Interviewer: The target is a CENP-V/GFA domain-containing protein from Enterococcus: MDVSGSCLCGKVTINLTGVAKEITVCHCSLCQKFHGGPMFALAPCAEDQIALQGAKWLRRYDSSEWAQRGFCSQCGSSLFFYLKEAHTYFFAAGLFGNLPEAVLTEEIYTKDQPHFYHFAEPTTRWQKLQNP

The starting antibody Fv is: VH: QVQLVQSGAEVKKPGSSVKVSCKASGGSFLRSQISWVRQAPGQGLEYLGYILVFWQFPRYNQKFKGRVTITADKSTSTAYMELSSLRSEDTAVYYCARGFFDEPSSGPMAYWGQGTMVTVSS VL: DVVMTQSPLSLPVTLGQPASISCRSSQSLLSDDGDTFLYWFQQRPGQSPRRLIYKVSNLDSGVPDRFSGSGSGTDFTLKISRVEAEDVGVYYCMQSYTAQPTFGQGTKLEIK

Modelled complex:
């Protein structure tokens, strides 16, 4: 998929090329706090797949020794989760509108999923990222 | 303990393909970043690409784009590197190397396989 | 591509003496977060590479404390305080700041 999106205020705009259609939902406690719910993450992107404008409004928060979360400094919109060692970005799906080709296929960190919601989509569910 | 065991040596003709396997044990295979590096006789190390196993997300050195394919089989905990359109200059030892994307001390190429000799000759 | 340049390429050393290997990158390896993506590897004769140091100065588990790394930006150094016979081999620096990691040419350490 080639997709275009922005933060709520429009100061950060993002164009992604060659993104896989599979969406992963992360239920971990950090996602719950940062997003006010689970994170619907697009498939991984490397730097050469990303064109970001408005970088002066991009802020990064070191959420752990191995990961960052990016957000707009003007409006607070969540932009991405970033794996430092892999140099890999996971953009928030909601930035890009409807995404008619996207499919929810994986749920991770279900051990932290609040009891008050579940998805109807047929997904593979993982308590953590552990081998079956 | 983390171990990587690679497939055995191969002798190939120019124009053919080779597929090297890398079986991982120890730690969660899903958390792995598996990299491939080669070393021609008497030469230094050359990066080929990697895969993030959980997402099945490969990235390649542009020098090899179009000739290299990196895959991972979650069910067998095995990564593969396939190099096509072989030439004599592809003669090298091919290594897999493993890191875990969620551990800074286990970042890129923390653990290495034993290497697989690939010889390309007519 | 980020070019990694090592010096010297050949390093004969007397047992028990210190050794020092330089690595220079063609661009800064420092990210906005303060991480520097520079790594050191050792390859003993006939063996697979072994990572010694991650992110400039952090010793990997099981690596002797006679090894140390330092540097910043574009200039980095691997030091061995007292060379032992088992240190014979080729040493490589590597950057992973970009999506295409690159290695230095290697420095061959030999005992005089």
């Amino acid at each position: 998929m080639d997709v275009s999106g922005s933060c709520l205020c429009g100061k950060v705009t993002i164009n992604l090329t060659g993104v896989a259609k599979e969406i992963t939902v992360c239920h971990c406690s950090l996602c719950q706090k940062f997003h006010g719910g689970p994170m619907f993450a697009l498939a991984p992107c490397a730097e050469d797949q990303i064109a970001l404008q408005g970088a002066k409004w991009l802020r990064r928060y070191d959420s752990s020794e191995w990961a960052q979360r990016g957000f707009c400094s003007q409006c607070g919109s969540s932009l991405f989760f970033y794996l430092k060692e892999a140099h890999t970005y996971f953009f928030a799906a909601g930035l890009f509108g409807n995404l008619p080709e996207a499919v929810l296929t994986e749920e991770i960190y279900t051990k932290d999923q609040p009891h008050f919601y579940h998805f109807a989509e047929p997904t593979t569910r993982w308590q953590k990222l552990q081998n079956p | 303990q983390v171990q990587l065991v690679q497939s055995g040596a191969e002798v190939k003709k120019p124009g053919s393909s080779v597929k090297v396997s890398c079986k991982a044990s120890g730690g969660s295979f899903l958390r792995s970043q598996i990299s491939w590096v080669r070393q021609a006789p008497g030469q230094g190390l050359e990066y080929l690409g990697y895969i993030l196993v959980f997402w099945q997300f490969p990235r390649y050195n542009q020098k090899f784009k179009g000739r290299v394919t990196i895959t991972a089989d979650k069910s067998t905990s095995t990564a593969y590197m396939e190099l096509s359109s072989l030439r004599s200059e592809d003669t090298a030892v091919y290594y897999c190397a493993r890191g875990f994307f969620d551990e800074p001390s286990s970042g890129p190429m923390a653990y290495w396989g034993q290497g697989t000799m690939v010889t390309v000759s007519s | 591509d980020v070019v990694m340049t090592q010096s010297p390429l050949s390093l004969p050393v007397t047992l028990g003496q210190p050794a020092s290997i330089s690595c220079r990158s063609s661009q800064s390896l420092l990210s906005d977060d303060g991480d520097t993506f520079l790594y050191w590897f050792q390859q003993r004769p006939g063996q697979s590479p072994r990572r010694l140091i991650y992110k400039v100065s952090n010793l990997d588990s099981g690596v002797p404390d006679r090894f140390s790394g330092s540097g910043s930006g574009t200039d980095f150094t691997l030091k061995i305080s007292r060379v032992e016979a088992e240190d014979v081999g080729v040493y490589y620096c590597m950057q992973s700041y970009t999506a295409q990691p690159t290695f230095g040419q290697g420095t061959k350490l030999e005992i005089k």

Designer: All structures and binding effects here are model predictions, so experiments might show something different.

Interviewer: With each chain numbered sequentially, H: and L: marking the antibody's heavy and light chains, and target residues unprefixed, what does H:P104G in CDR-H3 do?

Designer: It is predicted to be severely damaging, so the parent sequence stays. H:P104 rests against E65 in a target loop, whereas the glycine variant cannot be placed reliably on the target. Proline restricts the backbone and glycine frees it, so the ring may help hold CDR-H3 in a shape that fits.

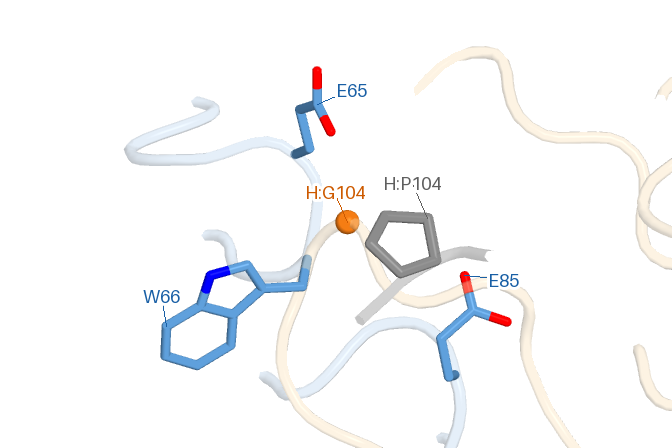
H:P104G is overlaid on the parent's pose, with the old side chain in gray, the new residue in orange and target residues E65, W66 and E85 in blue. Dashes in these pictures mark polar contacts in a single prediction; a bond that most other predictions lack is treated as absent in the text.

Interviewer: What about L:F37Y, in CDR-L1?

Designer: Computed binding goes up, and this variant becomes the parent sequence. The phenylalanine lies against K84 and H87, while the tyrosine only grazes K84 and E85. Elsewhere, H:L30 loses Q130 and H:F101 loses L129. A hydroxyl might suit these charged surroundings, but the contacts do not explain the gain.

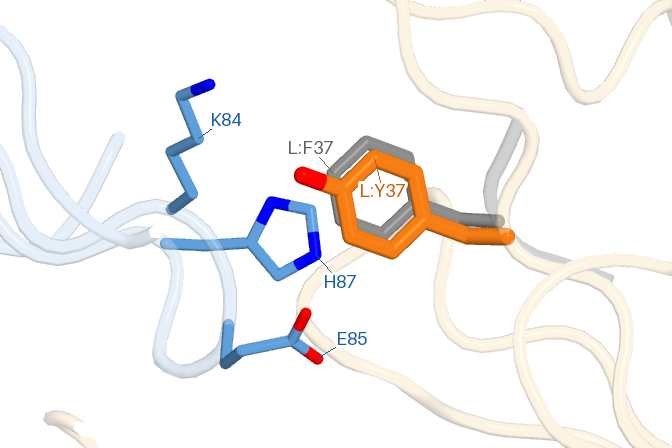
L:F37Y is shown with target residues K84, E85 and H87.

Interviewer: How does L:D33S, in the same loop, fare?

Designer: It is predicted to be beneficial and is carried forward. The aspartate sits against K84, and the serine just brushes D62, Q68 and K84. In the starting design, the aspartate hydrogen-bonds to Q68 but also lies close to the negative charge of D62. A small, uncharged polar side chain plausibly avoids that repulsion while remaining comfortable in water.

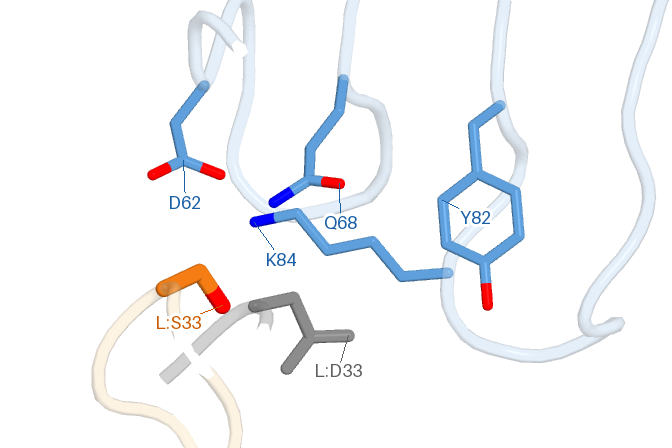
L:D33S appears beside target residues D62, Q68, Y82 and K84.

Interviewer: And L:S31T, also in CDR-L1?

Designer: That replacement is predicted to be neutral and is not kept. Neither serine nor threonine makes a lasting contact with the target, so the extra methyl group presumably has nothing to engage.

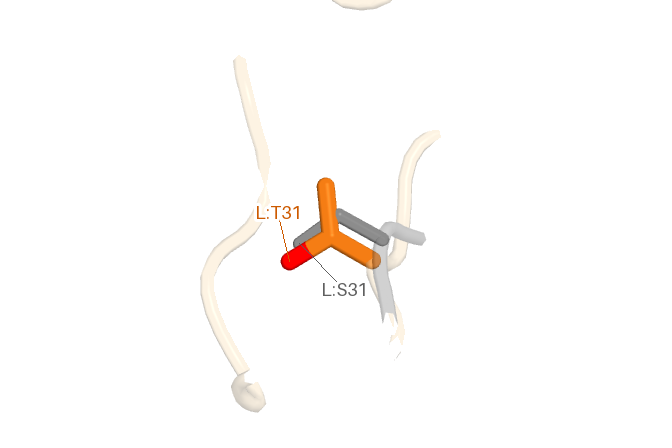
L:S31T is shown with no target residue near enough to draw.

Interviewer: What happens with H:D102G in CDR-H3?

Designer: Computed binding is essentially unchanged, and the parent sequence stays. The aspartate leans on W66 in a target loop, while the glycine hydrogen-bonds to W66 through its own backbone. The carboxylate therefore seems dispensable, perhaps because the main chain can maintain contact without it.

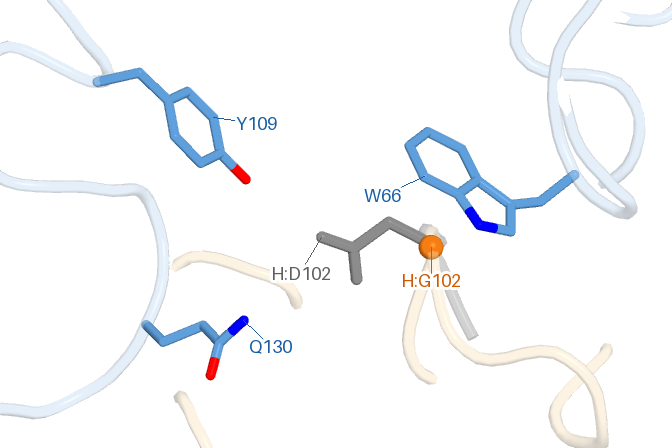
H:D102G is drawn with target residues W66, Y109 and Q130.

Interviewer: What does L:K55Y do in CDR-L2?

Designer: It is computed to be unfavorable, so the lysine remains. L:K55 forms a salt bridge with E85, on a helical stretch of the target. Tyrosine instead hydrogen-bonds to E85 and lies against it, and H:P108 also comes into contact with that glutamate. These neutral contacts apparently fail to make up for the lost pairing of opposite charges.

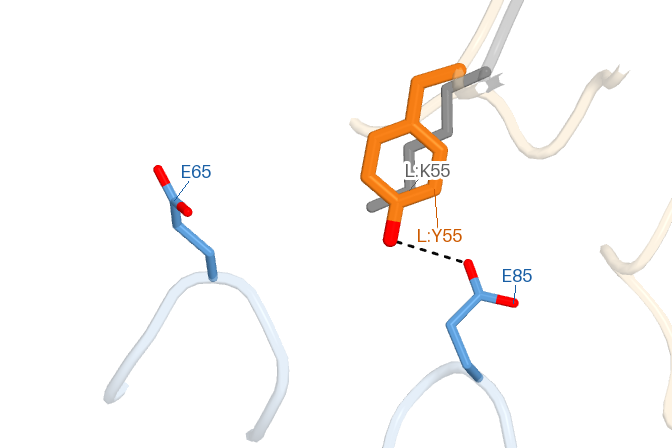
L:K55Y is shown near target residues E65 and E85.

Interviewer: How about L:A99S in CDR-L3?

Designer: It is predicted to be tolerated, with no gain, and is left out. Alanine and serine both nestle against H87 on a target strand. Either small side chain seems to fit, and the hydroxyl finds no new partner on the target.

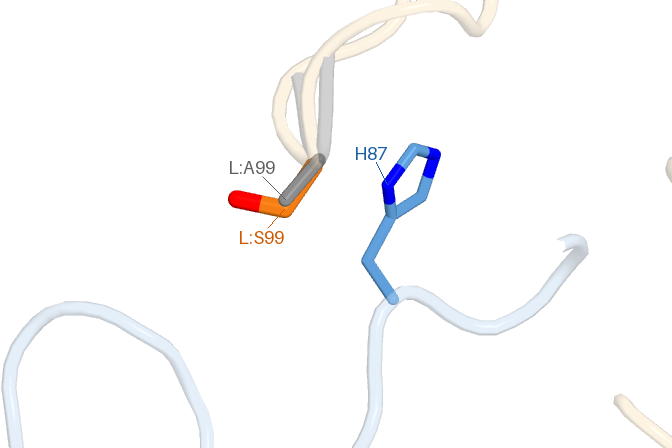
L:A99S appears next to target residue H87.

Interviewer: What is the effect of H:F54I in CDR-H2?

Designer: This variant is a poorer predicted binder and is set aside. The phenylalanine spans the strand residues E106, I108 and W126, along with L129 in a loop. Isoleucine reaches only L129 and Q130. In addition, H:L30 loses W126 and H:Q33 loses A86. Both side chains are hydrophobic, which suggests that this patch needs the reach and flat face of the ring.

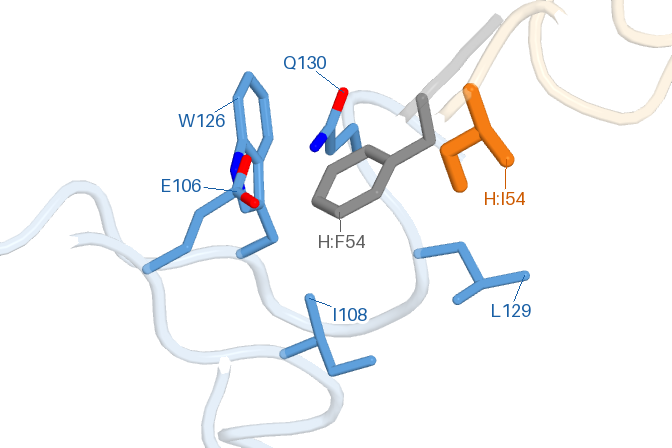
H:F54I is shown among target residues E106, I108, W126, L129 and Q130.

Interviewer: Suppose H:W55T in CDR-H2 comes together with L:T98N in CDR-L3?

Designer: Computed binding goes down sharply, and neither replacement is kept. The tryptophan covers the hydrophobic P44, L83 and F90, while the much smaller threonine keeps P44 and F90 but misses L83. The salt bridge from H:R59 to D48 disappears, as do the contacts of H:Q33 with A86 and H:P104 with E65, although H:K74 gains a salt bridge to E106. L:T98 and L:N98 both merely skim H87. Losing the large indole is the likelier cause, but neither replacement is seen alone.

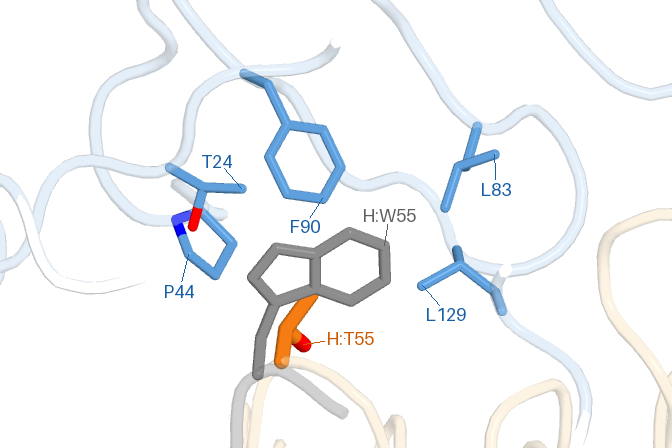
H:W55T is drawn with target residues T24, P44, L83, F90 and L129.

Interviewer: Back in CDR-L1, what about L:Y37R?

Designer: It is predicted to be neutral, so the parent sequence keeps its tyrosine. That tyrosine now rests on E85, whereas arginine lies along K84 and hydrogen-bonds to its backbone. L:S33 gains hydrogen bonds to D62, Q68 and K84. Against that, L:D35 loses its salt bridge with K84, H:F54 loses E106 and H:P104 loses W66. The gains and losses may roughly cancel.

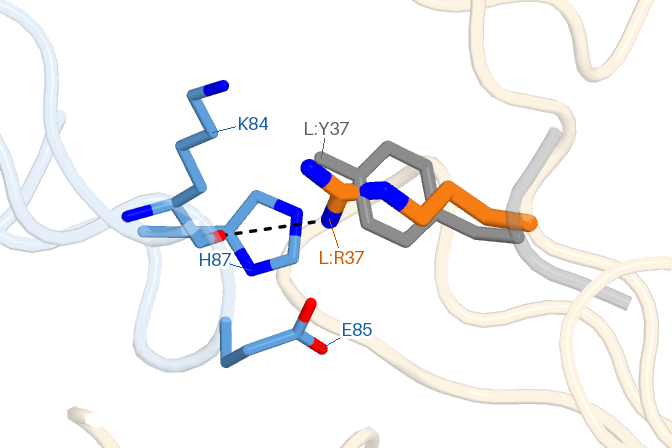
L:Y37R appears with target residues K84, E85 and H87.

Interviewer: How does H:Q33L in CDR-H1 compare?

Designer: Computed binding stays about level, and the replacement is not adopted. Leucine touches A86 just as glutamine does, so the amide seems unnecessary for meeting that small nonpolar residue. L:S33 again gains hydrogen bonds to D62, Q68 and K84, while H:F54 loses E106 and L:Y39 loses its hydrogen bond to E85.

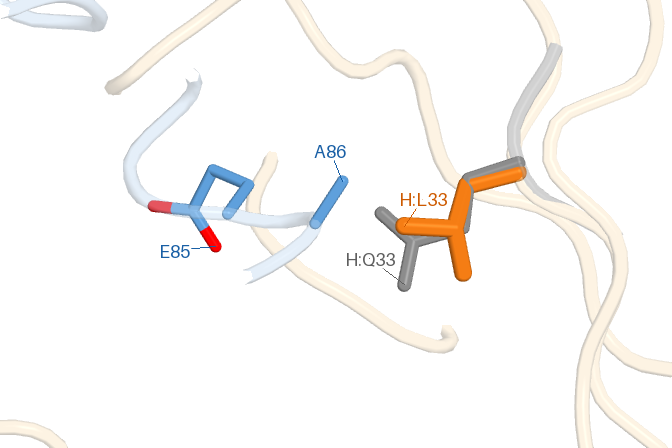
H:Q33L is shown beside target residues E85 and A86.

Interviewer: And an aromatic ring there, with H:Q33Y?

Designer: It is predicted to be tolerated without benefit, so glutamine stays. Tyrosine shifts the contact from A86 to E85, while H:L52 loses A86 and H:W55 loses L83. The position appears to accommodate a ring, though perhaps at some cost to the fit of its neighbors.

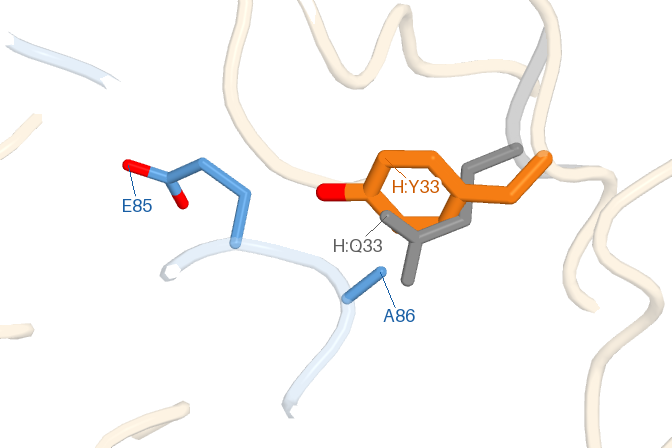
H:Q33Y is drawn with target residues E85 and A86.

Interviewer: What comes of pairing H:R31Y in CDR-H1 with H:P104V in CDR-H3?

Designer: The pair is predicted to be deleterious and is dropped. Tyrosine keeps the contact that arginine makes with L129. Valine, however, has no stable hold on the target, whereas the proline meets E65 and W66, and nearby H:D102 also loses W66. The effects cannot be separated here, but together with the glycine variant, this suggests that proline shapes the loop in a way a similarly sized nonpolar side chain does not.

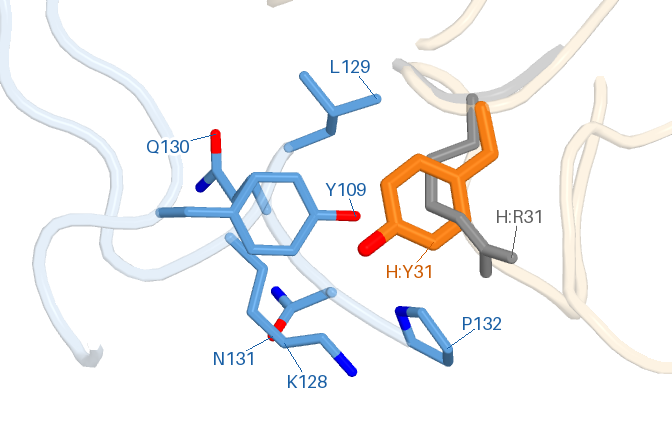
H:R31Y is shown with target residues Y109, K128, L129, Q130, N131 and P132.

Interviewer: What about H:P108L in CDR-H3 together with L:Y37F in CDR-L1?

Designer: That combination is predicted to be advantageous and becomes the parent sequence. H:P108 hardly reaches E85, but leucine presses against it and hydrogen-bonds to it through the binder's backbone. Proline lacks the backbone NH that leucine offers, which could account for this bond. L:F37, the starting residue again, contacts K84 where the tyrosine contacts E85.

Elsewhere, H:Y50 settles against A86 and the backbone of H:D102 hydrogen-bonds to W66, although L:K55 loses its salt bridge with E85 and L:D35 comes near the like charge of D62. Since tyrosine is preferred to phenylalanine in the earlier background, the leucine is a plausible source of the gain, but no variant isolates it.

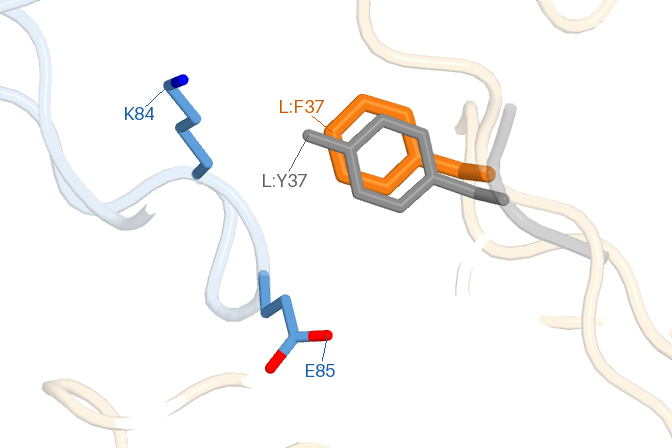
L:Y37F appears beside target residues K84 and E85.

Interviewer: How does H:Q33L behave in this parent sequence?

Designer: Once more it is predicted to be neutral and is not kept. Either side chain meets A86. H:L52 gains contact with L83, L:F37 gains E85, and L:D35 is no longer close to D62. In exchange, H:P104 loses W66 and H:L108 loses its backbone hydrogen bond to E85. In both backgrounds, the position seems indifferent to this change in polarity.

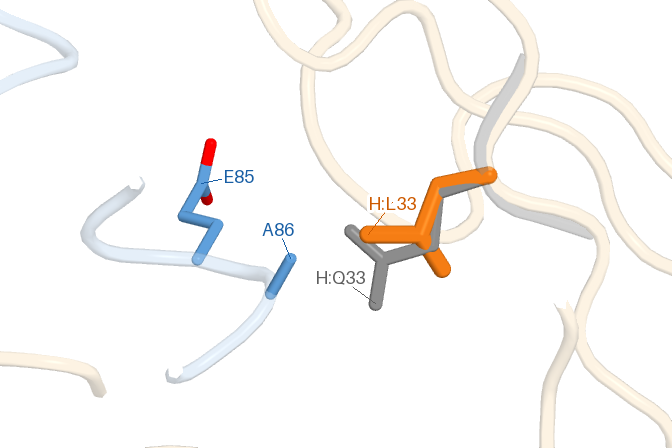
H:Q33L is shown with target residues E85 and A86.

Interviewer: Which variant ranks highest overall?

Designer: The one carrying L:D33S and H:P108L, with L:F37 as it is at the start. It is a far better predicted binder than the starting design, and its interface is modelled with confidence: VH: QVQLVQSGAEVKKPGSSVKVSCKASGGSFLRSQISWVRQAPGQGLEYLGYILVFWQFPRYNQKFKGRVTITADKSTSTAYMELSSLRSEDTAVYYCARGFFDEPSSGLMAYWGQGTMVTVSS VL: DVVMTQSPLSLPVTLGQPASISCRSSQSLLSDSGDTFLYWFQQRPGQSPRRLIYKVSNLDSGVPDRFSGSGSGTDFTLKISRVEAEDVGVYYCMQSYTAQPTFGQGTKLEIK

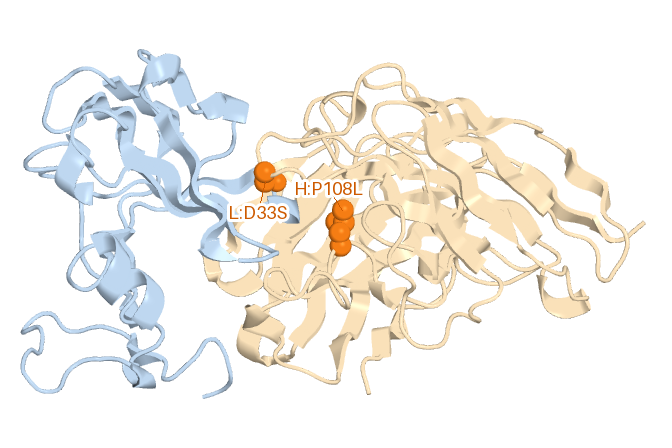
The whole final complex is shown with the target in pale blue, the binder in pale orange and the side chains that differ from the start as orange spheres.

Interviewer: So what does this target want from a binder?

Designer: The predictions favor large aromatic side chains in CDR-H2, with H:F54 against I108, W126 and L129, and H:W55 over P44, L83 and F90. In CDR-H3, they favor the rigid H:P104 beside E65 and W66, but a leucine at H:108, at least alongside L:F37, where both side chain and backbone can engage E85. In the light chain, they prefer the small, uncharged L:S33 to aspartate near D62 and Q68. They also prefer L:K55 to tyrosine, though in the final complex that lysine bonds to the backbone of E65 instead of pairing with E85.

H:Y50, H:F57 and H:R59 extend the modelled interface, as does the CDR-L3 backbone around H87, but no variant probes their importance directly. H:Q33, H:D102, L:S31 and L:A99 accept the replacements tried with little computed effect. The changes to avoid, on these predictions, are shrinking H:F54 or H:W55, replacing H:P104, trading the charge of L:K55 for a ring, and putting an acid at L:33.